Designing a minibinder for a Stormageddonvirus nucleoside deoxyribosyltransferase

This site on the Stormageddonvirus nucleoside deoxyribosyltransferase poses a problem of mixed chemistry. Its helices present leucines and aromatic rings beside arginines and a glutamate, so a binder has to cover oily surface without stranding charged groups away from water.

Target sequence: MRIYIAGPVSGHADYNRPAFEEAARVVREHGHAPVVPIDLEPVVPGQEKSWNYYMRLALRALLDTEAVLVLPGWMNSRGATIERSLALELDMPVYHSLTELVDCMTAWRREFTG

Starting binder, 74 residues: SINPEIFEEIMDIIYELAYEDGLEEGRELLEALLDAFEKQLDGEDISEDNREFIREIIKKIKRAIREIDERMAQ

This is the structural model for those sequences.
């Protein structure tokens, strides 16, 4: 399953990469494929595109995923809020913590195998 | 329980992209959104209120695509 990772980027050192990479690691450990928005197109310092440009890339990638995981601080991120709201409108699963994601993966497996 | 204002914000982003990125990139996102909402409209477990809301979203997306297609034909 492809899982989009939504979280704050602006105002964080290194675009909040440690938080995205930890979430991506956990997603991979559970046999799923993380989609990490800060890796979609490298930002070249001094050649940054507009916020709208990166938002388009992110939304396009999200539409090819099956679920969304939101990182801590998502409520203070305009981009993460939009991504979460779109996923909810499309009736995609949205997980608000790594613990919730792991618990739901365990419950899904039990239902499928029971 | 989706906030209609968030979809309007997404549409504003797409309109502004036409001035920054190019019409084709915005059109591709609109087509992907249209496909996603049309699939949801075909679903079995949505209320009539949610169906009408999704129909309005689809109408707005289709209008935006037509507007882009008209610009590209110029």
């Amino acid at each position: 399953m492809r899982i989009y990772i939504a979280g704050p980027v602006s105002g964080h050192a290194d675009y909040n990469r440690p938080a995205f990479e930890e979430a991506a690691r956990v997603v991979r450990e559970h046999g799923h494929a993380p989609v990490v928005p800060i890796d979609l197109e490298p930002v070249v310092p001094g050649q940054e595109k507009s916020w709208n440009y990166y938002m388009r890339l992110a939304l396009r990638a999200l539409l090819d995923t099956e679920a969304v995981l939101v990182l801590p601080g998502w409520m203070n991120s305009r981009g993460a809020t939009i991504e979460r709201s779109l996923a909810l409108e499309l009736d995609m699963p949205v997980y608000h913590s790594l613990t919730e994601l792991v618990d739901c993966m365990t419950a899904w497996r039990r239902e499928f195998t029971g | 329980s989706i906030n209609p204002e968030i979809f309007e914000e997404i549409m504003d982003i797409i309109y502004e992209l036409a001035y920054e990125d190019g019409l084709e990139e915005g059109r591709e996102l609109l087509e992907a959104l249209l496909d996603a909402f049309e699939k949801q409209l075909d679903g079995e477990d949505i209320s009539e209120d949610n169906r009408e809301f999704i129909r309005e979203i689809i109408k707005k997306i289709k209008r935006a695509i037509r507007e882009i297609d008209e610009r590209m034909a110029q």

All structures here are computed, and every effect on binding comes from calculation, not experiment. Mutations are always in the binder, and each variant builds on the running best, initially the starting design.

1. Is the variant with L17→I, D21→R and Q40→I worse at binding than the running best? Yes, it is predicted to be far worse. Originally, L17 lies against target N52 and R56, D21 forms a salt bridge with that arginine, and Q40 hydrogen-bonds to the backbone of target E89. Reversing a charge and removing a hydrogen-bonding amide could both hurt, but the variant has no reliable pose to inspect.

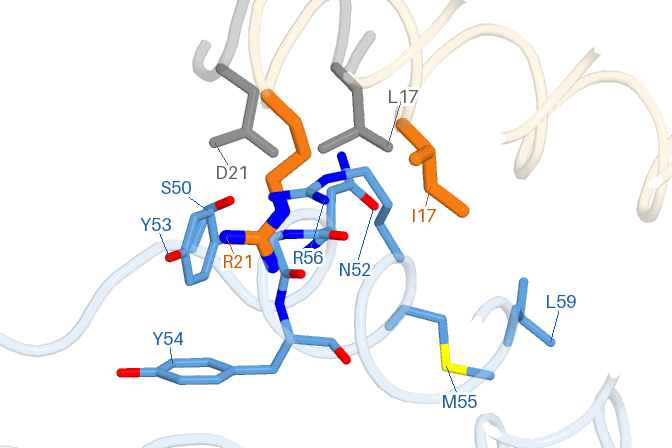
L17→I and D21→R overlaid on the earlier pose near target N52, Y53 and R56, with old side chains gray, new ones orange and target residues blue. Each close-up shows one of several predicted models, with close polar atoms joined by dashes; the description keeps to bonds found in a majority of the models.

2. Is L29→E a good idea or a bad idea for binding? Bad idea; predicted binding drops. The leucine in helix 2 nestles against target R56, L59 and R60. Glutamate keeps only a salt bridge to R60, and the binder shifts. The ion pair apparently cannot repay the lost nonpolar contact.

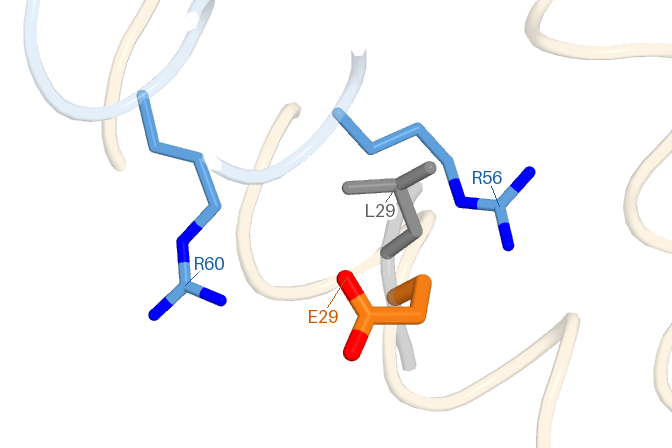
L29→E near target R56 and R60, with the old binder overlaid on the new pose.

3. Does the variant with I6→L, L17→I and D42→A weaken or strengthen the association? It strengthens it in the model and becomes the running best. In helix 1, L6 keeps the contact with target S85 and also reaches I82, a suitably oily partner. I17 keeps the leucine's partners, and position 42 stays off the interface. No mutation earns sole credit, but L17→I now looks an unlikely culprit in variant 1.

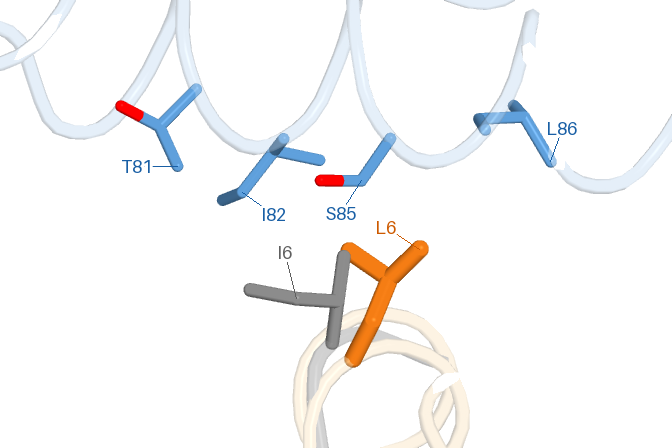
I6→L beside target I82, S85 and L86.

4. Does the variant with E16→D and A32→E bind worse than the running best? Yes, worse by prediction. The shorter D16 loses a hydrogen bond to target N52. Where A32 grazes target L63, E32 forms a salt bridge with target R60, while binder L29 loses its contact with that arginine. Either change could be responsible.

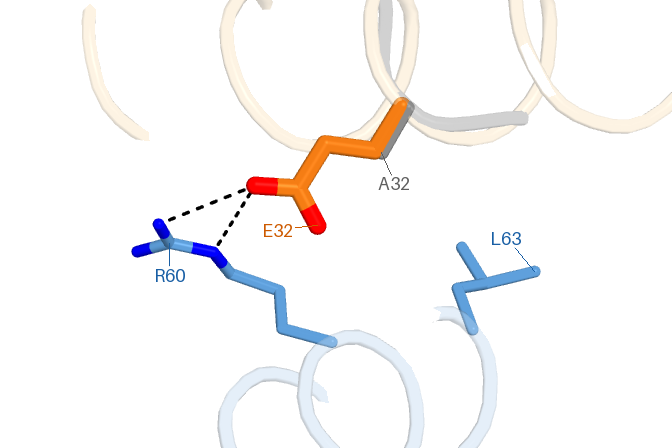
A32→E near target R60 and L63.

5. How about A36→F with F37→W: good or bad for binding? Bad; modelled binding falls sharply. In helix 2, A36 meets target L90, and F37 covers target L86, E89 and L90. Enlarging both neighbors may overcrowd this patch, though no dependable pose emerges to show it.

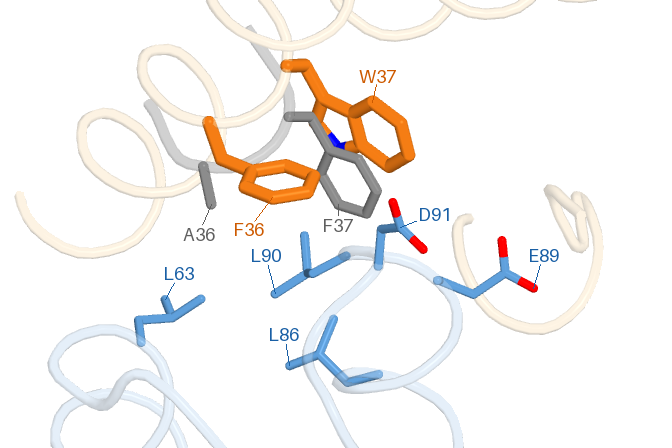
F37→W and A36→F near target L63, L86, E89 and L90.

6. Does E16→D alone weaken or strengthen the association? Neither, in the prediction, so the running best stands. This loop position again trades its hydrogen bond to target N52 for a glancing contact. That bond seems dispensable, which points to A32→E as the liability in variant 4.

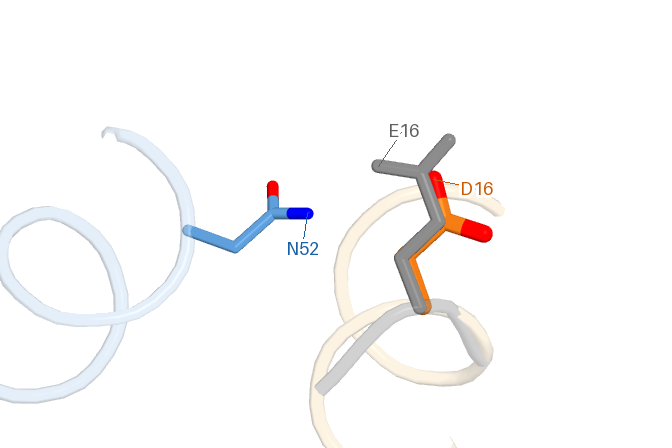
E16→D beside target N52.

7. Is the variant with Y15→D, E16→D and K39→R a worse binder than the running best? Yes, it is computed to be worse. D16 bonds to target N52 and gains a salt bridge with target R56, but binder I10 leaves target I82 and L86. Positions 15 and 39 have no lasting target contact before or after. Since E16→D alone is neutral, the others may act indirectly.

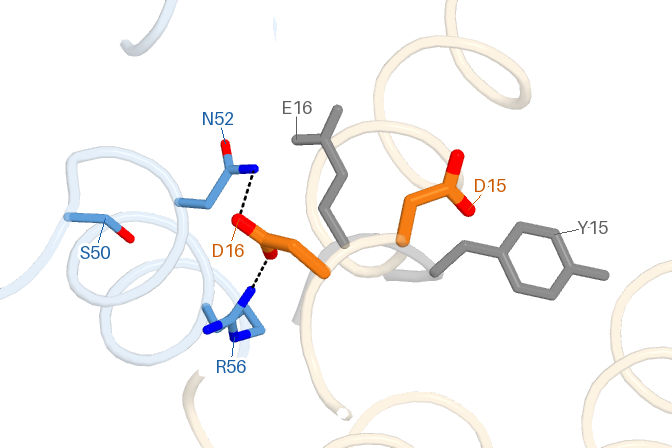
E16→D and Y15→D near target S50, N52 and R56.

8. Are I10→G, E16→Y and F53→R together a good or bad idea? Bad idea; expected affinity drops. Glycine gives up I10's contact with target I82 and L86, Y16 leans on target N52 without the hydrogen bond, and R53 loses F53's faint touch on target E89. Binder E9 also loses its salt bridge to target R78. Glycine may loosen helix 1, but its effect is not isolated.

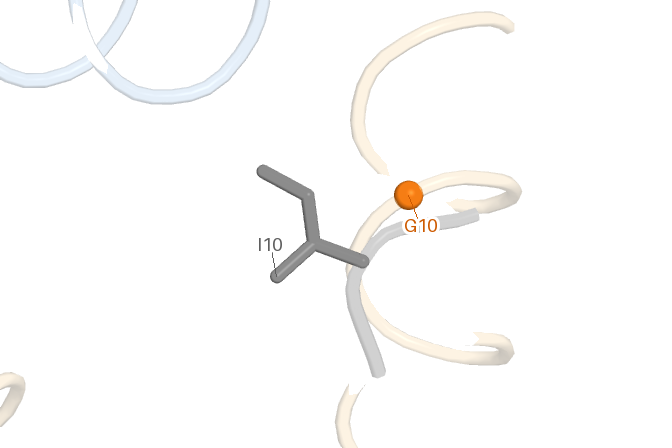
I10→G, with the old binder overlaid on the new pose and no target residue close enough to draw.

9. Does pairing I2→Y with G26→D weaken or strengthen the association? The model says it strengthens it, and this becomes the running best. Y2 only brushes target E89, which I2 rests against. D26 forms a salt bridge with target R56 where glycine offers no contact. The binder shifts: D12 pairs with target R78 and L6 reaches target L86, while I10 leaves target I82 and L86. The new ion pairs plausibly help, although the mutations are not tested separately.

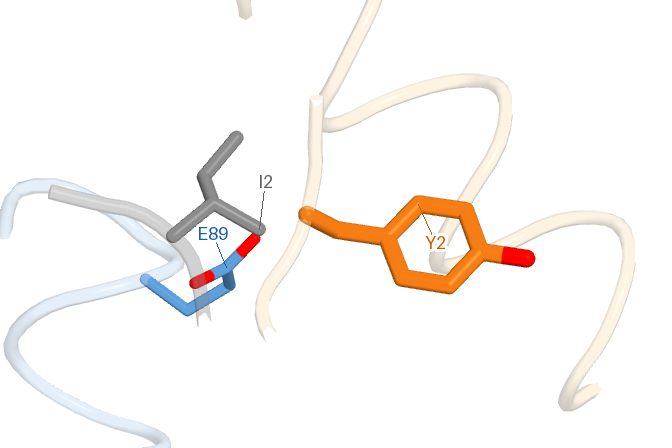
I2→Y beside target E89.

10. Is the D49→R variant worse at binding than the running best? No, it is predicted to be better, and it is carried forward. In helix 3, aspartate makes no stable target contact, and arginine just grazes target E89. So slight a contact explains little, but a positive charge may suit the acidic neighborhood of target E89 and D91.

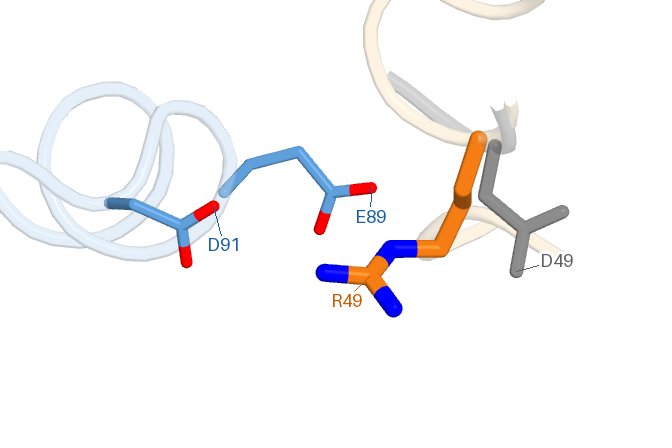
D49→R near target E89 and D91.

11. Is L30→F with A36→L good or bad for binding? Bad; predicted binding plunges. In the running best, L30 lies along target R56 and A36 against target L63. Both replacements are bulkier and may wedge helix 2 away, but the variant cannot be placed with confidence.

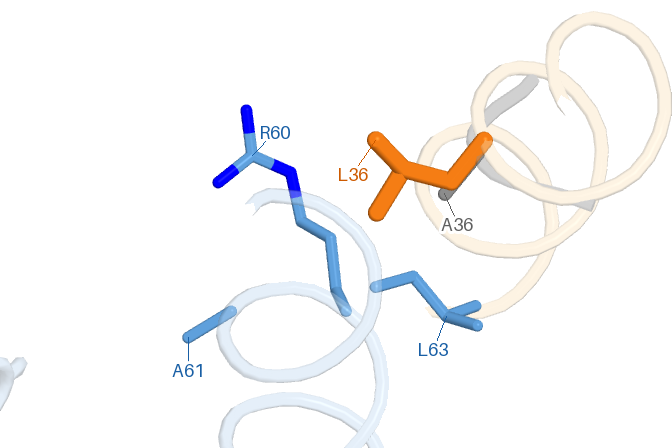
A36→L overlaid on the earlier pose near target R60, A61 and L63.

12. Do D26→E, A32→R and R49→F weaken or strengthen the association? They weaken it greatly in the model. Together they lengthen the acid paired with target R56, put a positive charge where A32 meets target R60, and remove the one near target E89. Each could hurt, and without a trustworthy pose the cause stays open.

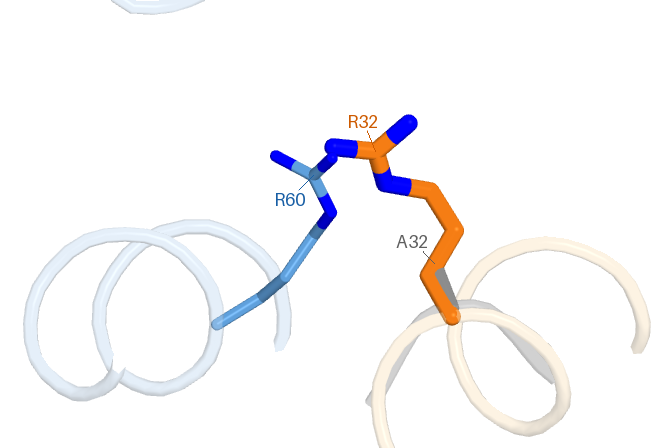
A32→R overlaid on the earlier pose beside target R60.

13. Is the variant with L29→M and F53→E worse than the running best? Yes, its computed binding is far worse. L29 now sits against target Y53, R56 and L57, whereas M29 meets target L59, R60 and L63 in a shifted pose. Binder F53 covers target L86, E89 and L90; E53 leaves them all. An acid seems ill suited to that oily, acidic patch, though methionine may share the blame.

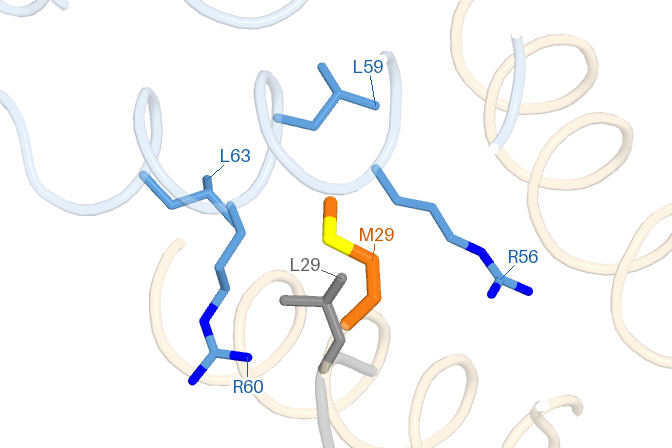
L29→M near target R56, L59, R60 and L63, with the old binder overlaid on the new pose.

14. What about I14→T: good idea or bad? Bad idea; expected binding drops steeply. The backbone hydrogen bond from I14 to target R56 disappears, as does the one from binder E16. Threonine has the same backbone atoms, so the isoleucine side chain probably helps hold the end of helix 1 in position.

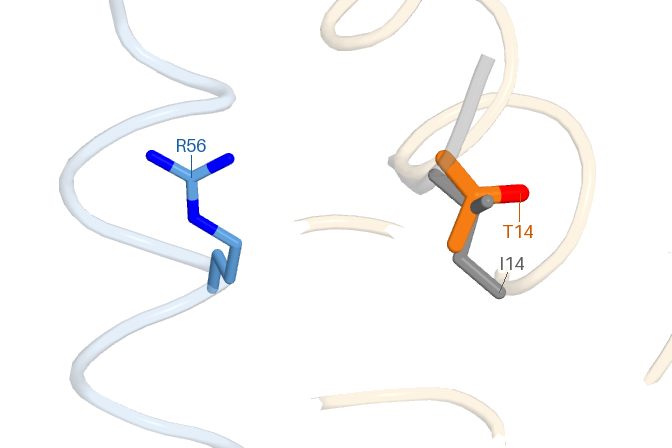
I14→T near target R56.

15. Does combining A36→Y, N50→H and F53→R weaken or strengthen the association? It weakens it severely, by prediction, leaving no credible pose. The mutations put a large ring where A36 meets target L63, replace the asparagine bonded to target D91, and charge the side chain covering target L86 and L90. Crowding is again plausible but unproven.

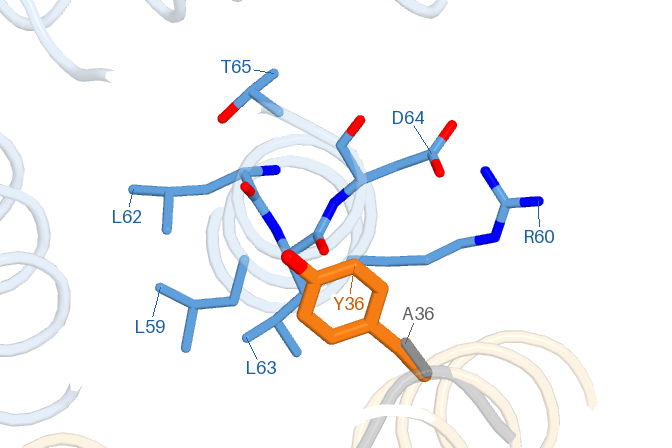
A36→Y overlaid on the earlier pose near target R60, L63 and D64.

16. Is the Y15→L variant worse at binding than the running best? Yes, far worse in the model. Tyrosine only skims target R56, and leucine has no persistent target contact. Yet the binder shifts, breaking the salt bridge from its E9 to target R78. The direct contacts don't explain so large a loss; the ring may support the binder's shape.

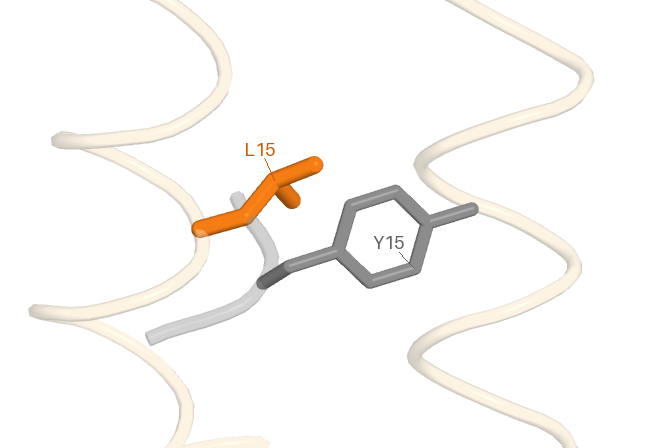
Y15→L, with the old binder overlaid on the new pose and no target residue close enough to draw.

17. Is L6→R with D21→E a good or bad idea? Bad; predicted affinity falls a long way. R6 gains a salt bridge to target E89 but loses leucine's contact with target L86. In the loop, D21 hydrogen-bonds to target K49 and S50, while the longer E21 merely brushes target R56. The pose shifts, and the new ion pair seems poor compensation.

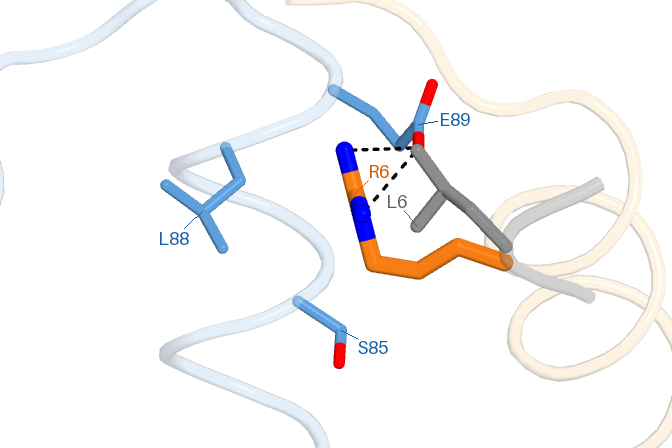
L6→R near target S85, L88 and E89, with the old binder overlaid on the new pose.

18. Do E25→F and Q40→N weaken or strengthen the association? They weaken it greatly in the calculation. E25 lightly touches target K49 and Y53, while F25 lies against target R56, L57 and R60. Position 40 moves its hydrogen bond from the backbone of target L63 to that of E89. The shifted binder loses D12's links to target N52 and R78, which may outweigh the ring's added contact.

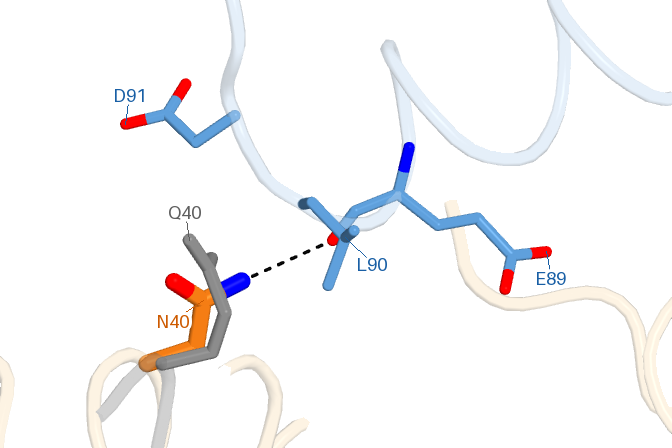
Q40→N near target E89, L90 and D91, with the old binder overlaid on the new pose.

The best design overall is variant 10, carrying I2→Y, I6→L, L17→I, G26→D, D42→A and D49→R. It has a confidently modelled interface and is predicted to bind far better than the start.

Final sequence: SYNPELFEEIMDIIYEIAYEDGLEEDRELLEALLDAFEKQLAGEDISERNREFIREIIKKIKRAIREIDERMAQ

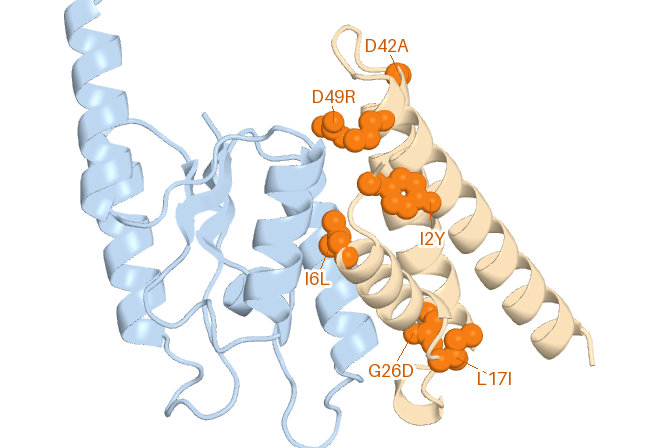
The final complex, with the target pale blue, the binder pale orange and side chains that differ from the start as orange spheres.

The predictions favor nonpolar coverage bordered by well-placed charges. Binder L6 and F53 cover the patch around target L86, I13 reaches target W51, M55, L59 and I82, and L29 and L33 flank target R56. That arginine is the hub, taking a salt bridge from binder D26 and hydrogen bonds from the backbone of I13, I14 and E16. The preferred design also has acids at binder positions 9 and 12 for target R78, D21 for target S50, Q40 for the backbone of target L63, N50 for target D91, and arginine at 49 near target E89.

The models favor keeping binder I14 and Y15, despite their sparse side-chain contact with the target. They argue against glutamate at 29 and, less directly, against charges at 6, 32 and 53 or bulk at 36, since those changes are only tested alongside others. Here a new salt bridge seems worthwhile only when the surrounding fit holds up.